# Fitting a nanobody to a PilZ domain

This site mixes oily side chains with polar and charged ones, so a binder has to cover the former while replacing the water it strips from the latter. The target is a PilZ domain-containing protein from Thalassobacillus.

Target: MYYRRNEAFRYSFEPNLAAKFIANTSEQTKGELHILDISLHGMKVNLPAHPYQKGDKIFIQFMLVNQQFDVDGEIVWLKPLGKKVQAGVQLSTTESVRKQLVDQLKVYAKKKNDSAG

Starting nanobody: QVQLQESGGGLEQAGDSLRLSCAASGLFFIIPRMGWFRQAPGKEREFVAYINLFDDNEYYTNSVKGRFTISRDNAKNTVYLQMNSLKPEDTAVYYCARLQGSGTGPVNNGYNYWGQGTQVTVSS

Computed backbone of the complex, before any changes:
């Protein structure tokens, strides 16, 4: 993985990574979403269809390798795709969580490459 | 940001009951994992109870099982600790925490948001 110092680290999941979520809609929508990609400060996700709005708070729980991550976020863009909604989520994480995320993404990526190769 | 405020502490007699409250702000309507911890003088902070919004499971340390009950009111962004059959060894500063991070269990993964604490004193 290569990136410049002033660019965000970003990883695309193949297949998309299943995760649990709770969105701060009027009814506190919860369920399963799929993470398409992740960076230190954001995610692109596929959500089940619901009238989400920009600014909705969302809590996401996912597993990398053997480590569970619990992250807070805010929906910053939405793209309806029929029976699902693609969304951009800006994450609110601490530096410690971001370091753990990078470490686990490197392990995850290495396992995928070793298995493929 | 997340702000937590505990209340409800006080001086009680052994065998009495007390209810602690923890009001959360900043993450309006979402309290995904909330817990209670306590710290007696000269001791390390220890886990008491936590509740998980994803599976609605309640978790308790062994010394409080059957006596303490954690609950929540999402409309008020509040978590409660009902403390029955109080004992002198329950004397401590009780802290509310919002658990965020990685791994398993309430304490393993490096970061929590903490309240300022509320004193509970139980006399013989």
């Amino acid at each position: 993985m290569y990136y410049r110092r002033n660019e965000a680290f970003r990883y695309s999941f193949e297949p998309n990574l299943a995760a649990k979520f709770i969105a701060n809609t009027s009814e506190q929508t919860k369920g399963e979403l799929h993470i398409l990609d992740i960076s230190l400060h954001g995610m692109k996700v596929n959500l089940p269809a619901h009238p989400y709005q920009k600014g909705d708070k969302i809590f996401i729980q996912f597993m990398l390798v053997n480590q569970q991550f619990d992250v807070d976020g805010e929906i910053v863009w939405l793209k309806p795709l029929g029976k699902k909604v693609q969304a951009g989520v800006q994450l609110s994480t601490t530096e410690s969580v971001r370091k753990q995320l990078v470490d686990q993404l490197k392990v995850y990526a290495k396992k995928k490459n070793d298995s493929a190769g | 940001q997340v702000q937590l405020q505990e209340s409800g502490g006080g001086l009680e007699q052994a065998g009495d009951s007390l209810r602690l409250s923890c009001a959360a702000s900043g993450l309006f309507f979402i309290i995904p994992r909330m817990g209670w911890f306590r710290q007696a003088p000269g001791k390390e902070r220890e886990f008491v109870a936590y509740i998980n919004l994803f599976d609605d499971n309640e978790y308790y340390t062994n010394s409080v099982k059957g006596r303490f009950t954690i609950s929540r009111d999402n409309a008020k962004n509040t978590v409660y600790l009902q403390m029955n059959s109080l004992k002198p060894e329950d004397t401590a500063v009780y802290y509310c925490a919002r658990l965020q991070g990685s791994g398993t269990g309430p304490v393993n993964n490096g970061y929590n948001y903490w309240g300022q604490g509320t004193q509970v004193t139980v006399s013989s």

Every structure and outcome here is computed, and no binding has been measured. Residues are numbered sequentially along each chain, not by an antibody scheme. Each trial mutates the parent sequence, meaning the best design so far, and only improvements are carried forward.

## 1. L53M and F54H

Suppose someone claims that L53M with F54H improves on the starting nanobody. Would you agree? The prediction disagrees: it binds worse. These CDR2 mutations make one side chain more flexible and the other more polar, but neither design docks reliably, so contacts cannot explain the loss.

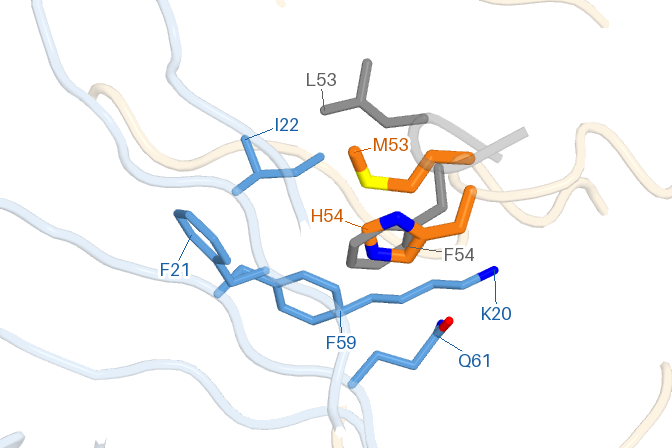
L53M and F54H near target Ile22, Phe59 and Gln61, with old side chains gray, new ones orange and target residues blue. These views use one predicted model apiece and draw its polar contacts as dashes; a bond that most other predictions lack is treated as absent in the text.

## 2. F29T and G101K

If the binder carried F29T and G101K, would binding get stronger? No, it is predicted to stay about the same. Removing a CDR1 ring and adding a CDR3 charge leaves the nanobody's position unsettled.

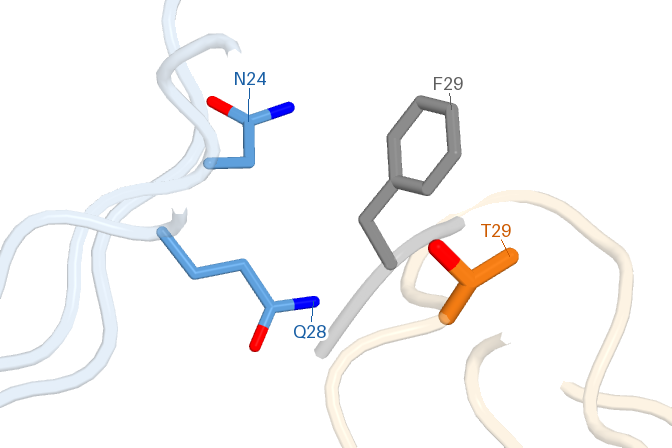
F29T near target Asn24 and Gln28.

## 3. F28T and G101N

Could you check whether F28T with G101N gives the target a stronger partner? The prediction is an equivalent one. Small polar side chains in CDR1 and CDR3 still yield no dependable placement.

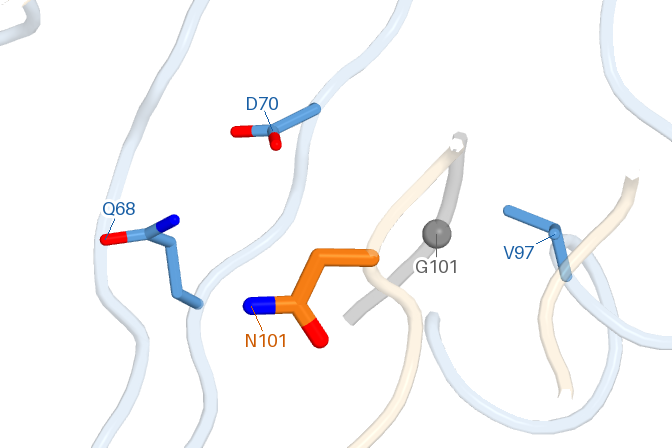
G101N near target Gln68, Asp70 and Val97.

## 4. R33N and G101V

Say you need a binder at least as good as the parent sequence. Does R33N with G101V clear that bar? Yes, it is predicted to surpass it, and becomes the parent sequence.

A defined interface appears. Asn33 in CDR1 hydrogen-bonds to target Asp70, while Val101 in CDR3 nestles against target Gln67, Phe69, Val97 and Gln100. Valine offers that partly oily patch a surface that glycine lacks, though either mutation could drive the gain.

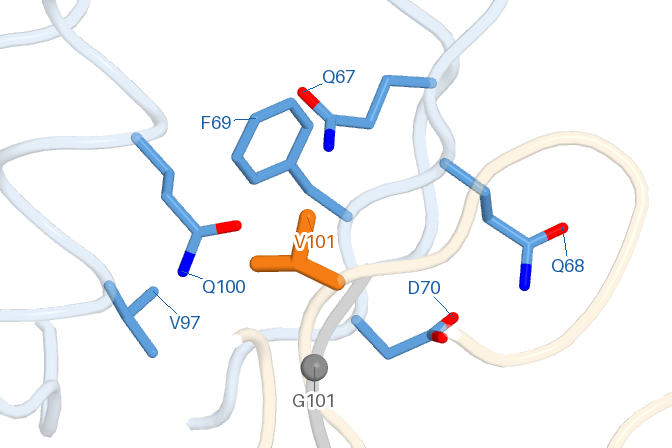
G101V among target Gln67, Phe69, Val97 and Gln100.

## 5. F29S and Q100T

The claim is that F29S with Q100T beats the parent sequence. Agree? The prediction says it binds worse, and the docking becomes uncertain.

In the parent sequence, binder Phe29 covers target Ile22, Ala23, Asn24 and Lys57. Binder Gln100 pairs backbones with target Asp70, hydrogen-bonds to the backbone of Asp70 and Ser92, and touches Val97. Shortening both side chains may remove too much.

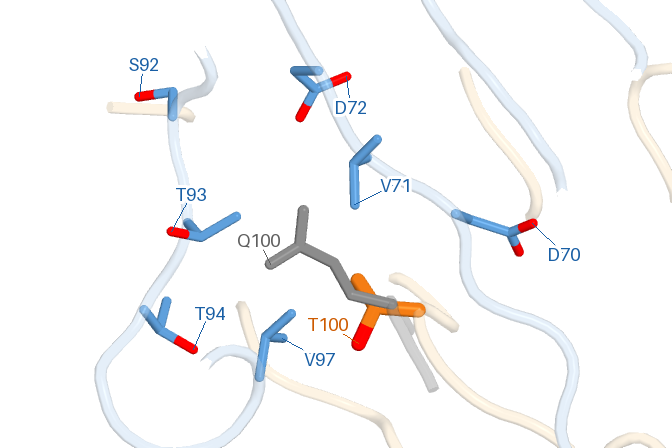
Q100T near target Asp70, Ser92 and Val97.

## 6. F54P and G103Y

Would F54P and G103Y strengthen binding? No, predicted binding weakens sharply, with no reliable placement left.

Binder Phe54 lies across target Lys20, Phe21, Ile22, Phe59 and Gln61, a broad surface that proline probably cannot cover. Tyrosine also adds bulk where binder Gly103 only grazes target Asn66 and Gln67.

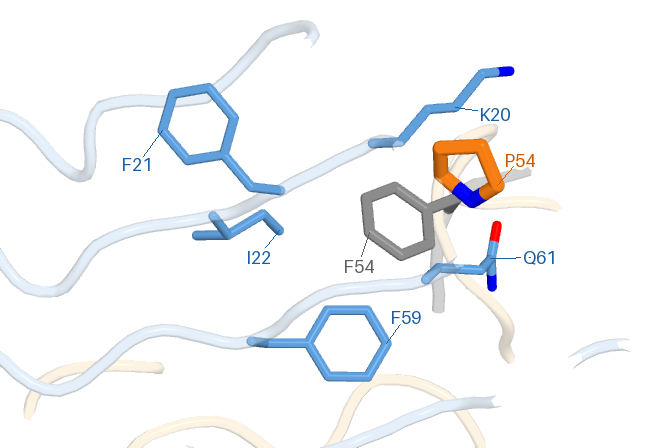
F54P beside target Lys20, Ile22, Phe59 and Gln61.

## 7. N33F, F54M and S102P

Do N33F, F54M and S102P make a stronger partner? No, the prediction is a much weaker one that cannot be placed with confidence.

Phenylalanine cannot make Asn33's hydrogen bond to target Asp70, and methionine lacks Phe54's flat ring. Proline has no backbone NH, which could disrupt binder Ser102's backbone pairing with target Gln68.

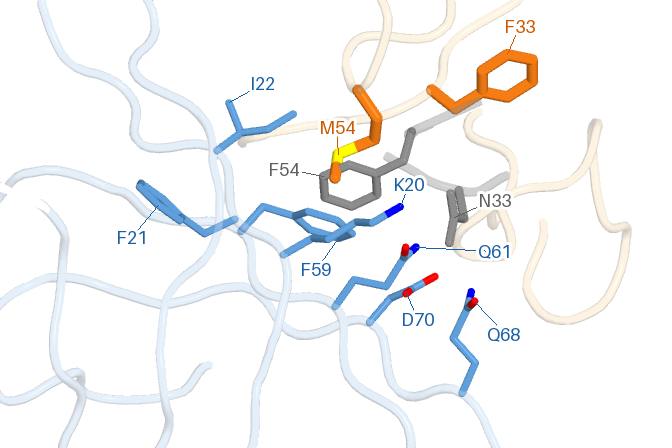
F54M and N33F near target Ile22, Phe59, Gln61 and Asp70.

## 8. S102P and T104D

Is the variant with S102P and T104D at least as good as the parent sequence? No, it is predicted to fall short, and its position is unresolved.

Binder Thr104 only brushes target Asn66, so proline's effect on the pairing with target Gln68 is the likelier cause, although aspartate's charge may contribute.

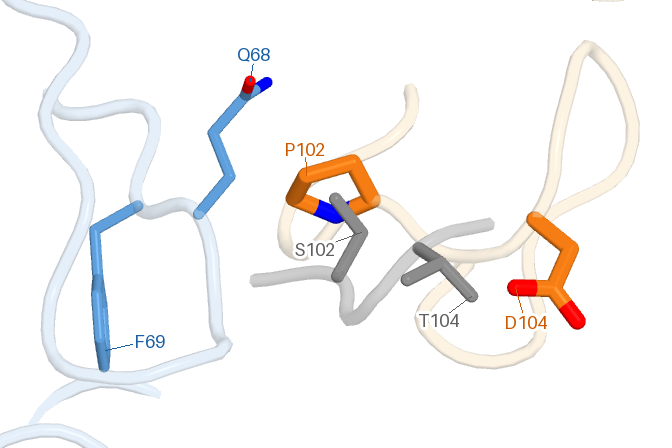
S102P and T104D near target Gln68 and Phe69.

## 9. Q100T and V101S

Would you agree that Q100T with V101S makes a better binder? The prediction is for a worse one, with no settled docking.

Threonine shortens the binder's reach toward target Ser92, while serine puts a hydroxyl where valine meets target Phe69 and Val97. Losing that nonpolar contact plausibly costs binding.

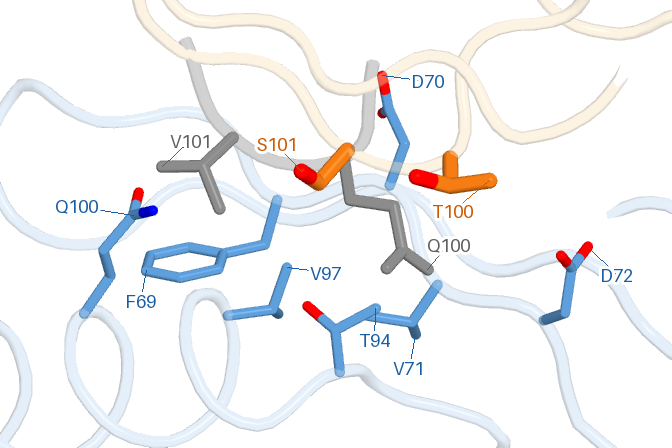
Q100T and V101S near target Phe69, Asp70 and Val97.

## 10. P32G, Q100T and S102G

If the binder carried P32G, Q100T and S102G, would it hold more tightly? Yes, predicted binding is far stronger, and this becomes the parent sequence.

Binder Thr100 and Gly102 keep the backbone hydrogen bonds to target Asp70 and Gln68. Yet position 100 loses its other contacts, and Gly32 gives up proline's contact with target Phe59. The contacts do not explain the gain; perhaps the glycines let the loops settle more comfortably.

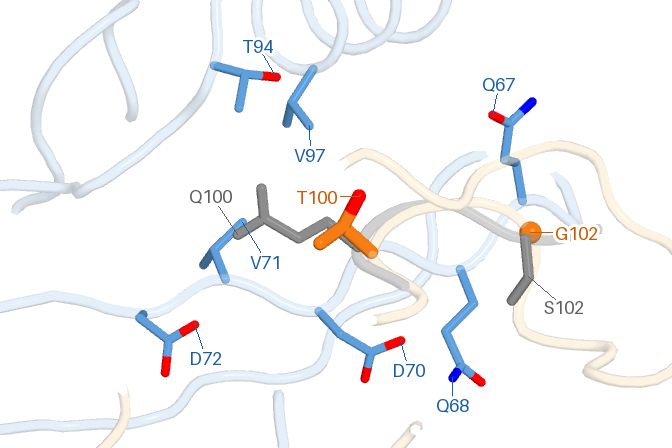
Q100T and S102G along target Gln68 and Asp70.

## 11. F29L, N33A and F54I

Could you check whether F29L, N33A and F54I give a stronger partner? The computed answer is a far weaker one, with no trustworthy placement.

Smaller aliphatic groups replace the rings that flank target Ile22 and Phe59, and alanine cannot hydrogen-bond to target Asp70. Any of these losses could matter.

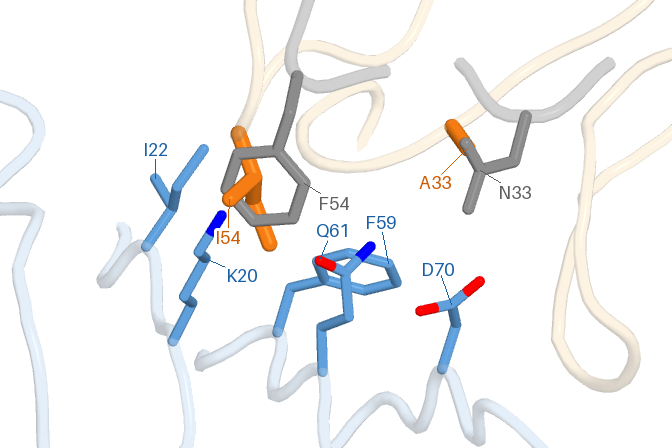
F54I and N33A near target Ile22, Phe59 and Asp70.

## 12. F54N, L99F and V101F

Does the variant with F54N, L99F and V101F measure up to the parent sequence? No, it is predicted to fall far short, and no longer docks clearly.

Asparagine replaces the ring over target Ile22 and Phe59 with a small amide. Phenylalanines add bulk where Leu99 skims target Asp70 and where Val101 already meets target Phe69 and Val97, possibly crowding them.

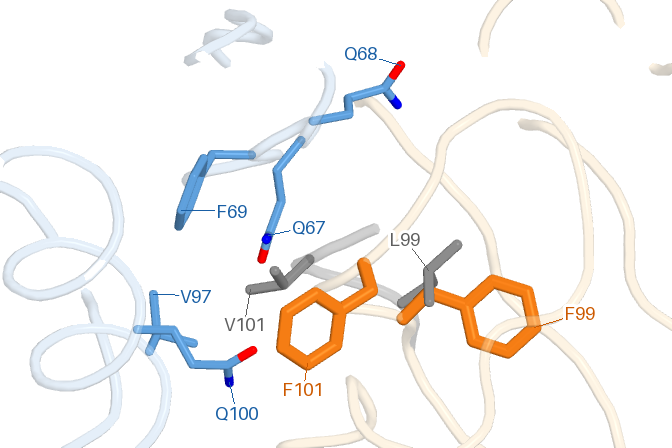
V101F and L99F overlaid on the earlier pose, near target Gln68, Phe69 and Val97.

## 13. F29S and L99W

The claim now is that F29S with L99W binds better. Agree? The prediction disagrees: it binds far worse.

Binder Trp99 rests on target Gln68 and Asp70, and binder Ile30 gains contact with target Ala23 and Asn24. But Phe29's spread over target Ile22 to Asn24 and Lys57 to Phe59 shrinks to serine's hydrogen bond with Asn24, which probably outweighs those gains.

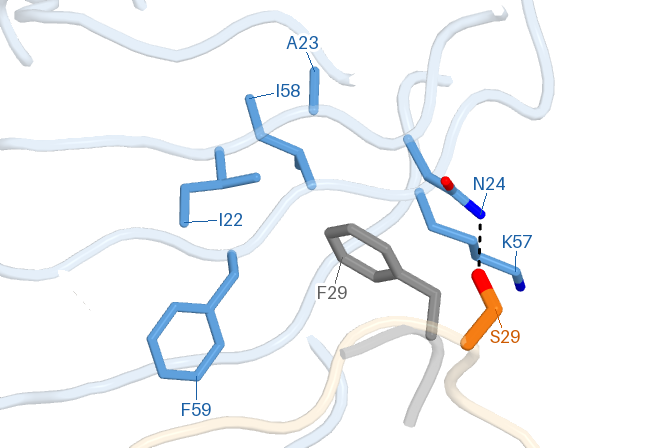
F29S beside target Ile22, Asn24, Lys57 and Phe59.

## 14. V101N and G102S

Would V101N and G102S tighten binding? No, it is predicted to weaken greatly.

The nanobody shifts. Asn101 retains only target Val97 from valine's patch, and Ser102 loses the backbone bond to target Gln68. Serine made that bond in an earlier design, so the polar replacement for valine is a plausible cause.

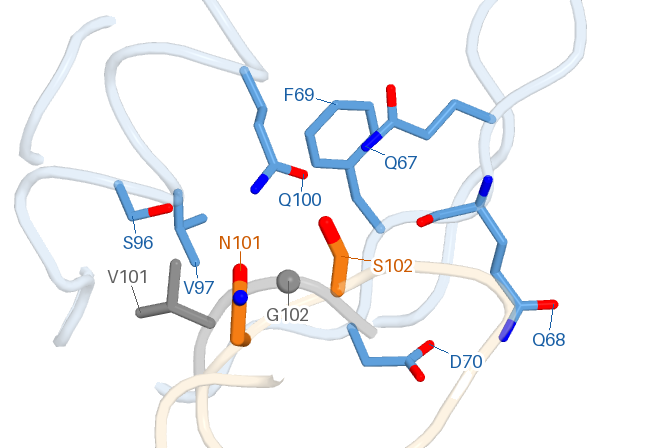
V101N and G102S near target Gln68, Phe69 and Val97, with the old binder overlaid on the new pose.

## 15. L53A and N112G

Do L53A and N112G give the target a stronger partner? Yes, by prediction, and the variant becomes the parent sequence.

Leu53's contact with target Phe59 gives way to alanine's light touch on Ile22, Lys30 and Phe59. In CDR3, Gly112 abandons asparagine's hydrogen bond to target Ser96 and contact with Val97, which binder Thr100 now touches. Smaller residues may let the loops seat better, but the contacts alone do not show why.

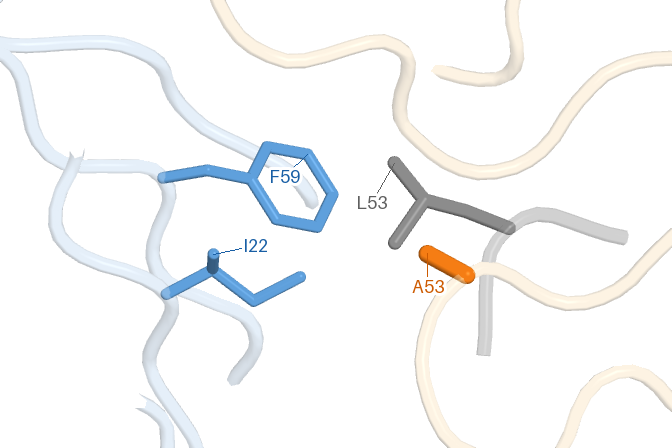
L53A near target Ile22 and Phe59.

## 16. F29S and L99W

On this parent sequence, do F29S and L99W clear the bar? Yes, they are predicted to surpass it, and both are carried forward.

Binder Phe29 now touches only target Asn24 and Lys57, and serine keeps the Lys57 contact. Trp99 lies against target Gln68 and Asp70 and hydrogen-bonds to the Gln68 backbone. Binder Gly103 gains a backbone bond to target Gln67, although Val101 loses Gln67 and Val97. The reversal from trial 13 suggests that L53A and N112G leave Phe29 with less to lose.

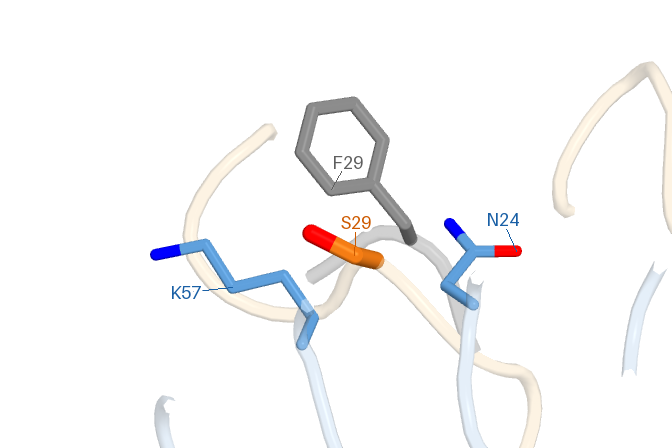
F29S near target Asn24 and Lys57.

## 17. W99L, G102E and Y113R

Would you agree that W99L, G102E and Y113R improve the binder? The prediction says it binds far worse.

Leu99 loses tryptophan's contacts, Glu102 loses the backbone bond to target Gln68, and Arg113 lacks tyrosine's contact with target Thr94. The nanobody shifts, and binder Ile30 leaves target Ile22, Asn24 and Lys57. New contacts with target Ile22 and Phe59 from binder Ile31 and Ala53 apparently cannot compensate.

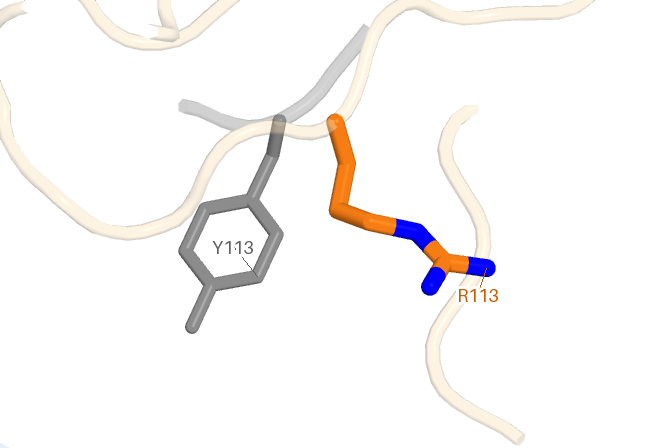
Y113R, with the old binder overlaid on the new pose and no target residue close enough to draw.

## 18. S29N and A53N

If the binder carried S29N and A53N, would binding strengthen? No, predicted binding drops steeply.

Asn29 leaves target Lys57 and only grazes Asn24. Asn53 keeps the backbone bond to target Lys30 and presses against Ile22. Despite new contacts with target Gln28 and Ser92, binder Trp99 loses its hydrogen bond and Thr100 leaves target Val97, suggesting that the larger residues unseat CDR3.

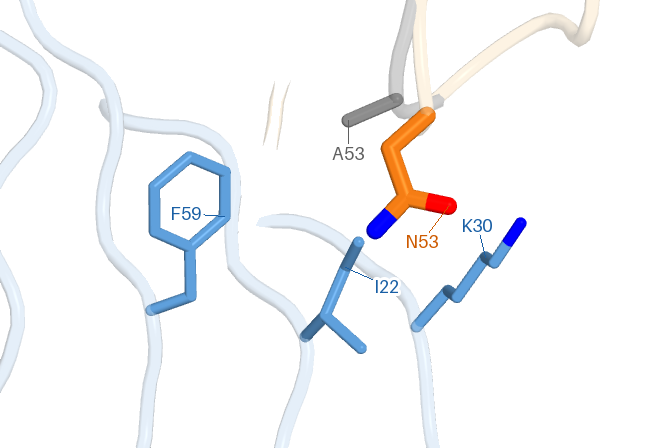
A53N near target Ile22, Lys30 and Phe59.

## What this target wants

The best design comes from trial 16, with a confidently modelled interface and far stronger predicted binding than the start.

Final nanobody: QVQLQESGGGLEQAGDSLRLSCAASGLFSIIGNMGWFRQAPGKEREFVAYINAFDDNEYYTNSVKGRFTISRDNAKNTVYLQMNSLKPEDTAVYYCARWTVGGTGPVNNGYGYWGQGTQVTVSS

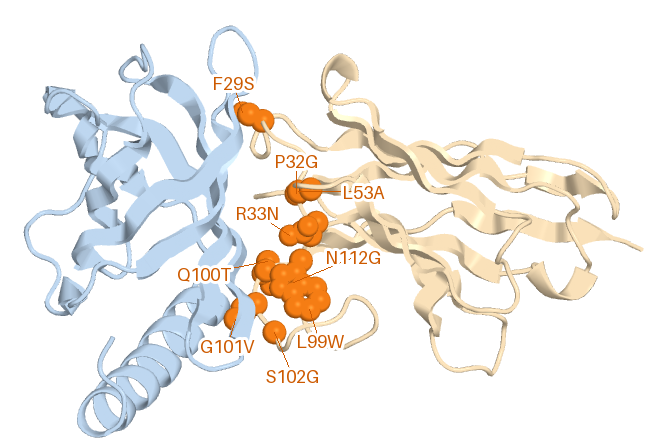
The final complex, with the target pale blue, the binder pale orange and side chains that differ from the start as orange spheres.

The predictions favor nonpolar cover around target Ile22 and Phe59, supplied by binder Ile30 and the ring of Phe54. They also favor CDR3 pairing backbones with target Gln68 and Asp70 through Thr100 and Gly102, with Trp99 alongside and the compact, nonpolar Val101 against target Phe69. Binder Asn33 hydrogen-bonds to target Gln61 and Asp70, Arg98 forms a salt bridge with target Asp72, and Tyr113 rests on target Thr94.

Small residues suit binder positions 32, 53 and 112, and serine suits 29 only in the later setting. The predictions argue against replacing Phe54, putting polar or bulky residues at 101, or placing proline or glutamate at 102. Because every trial combines mutations, these single-position preferences remain inferences.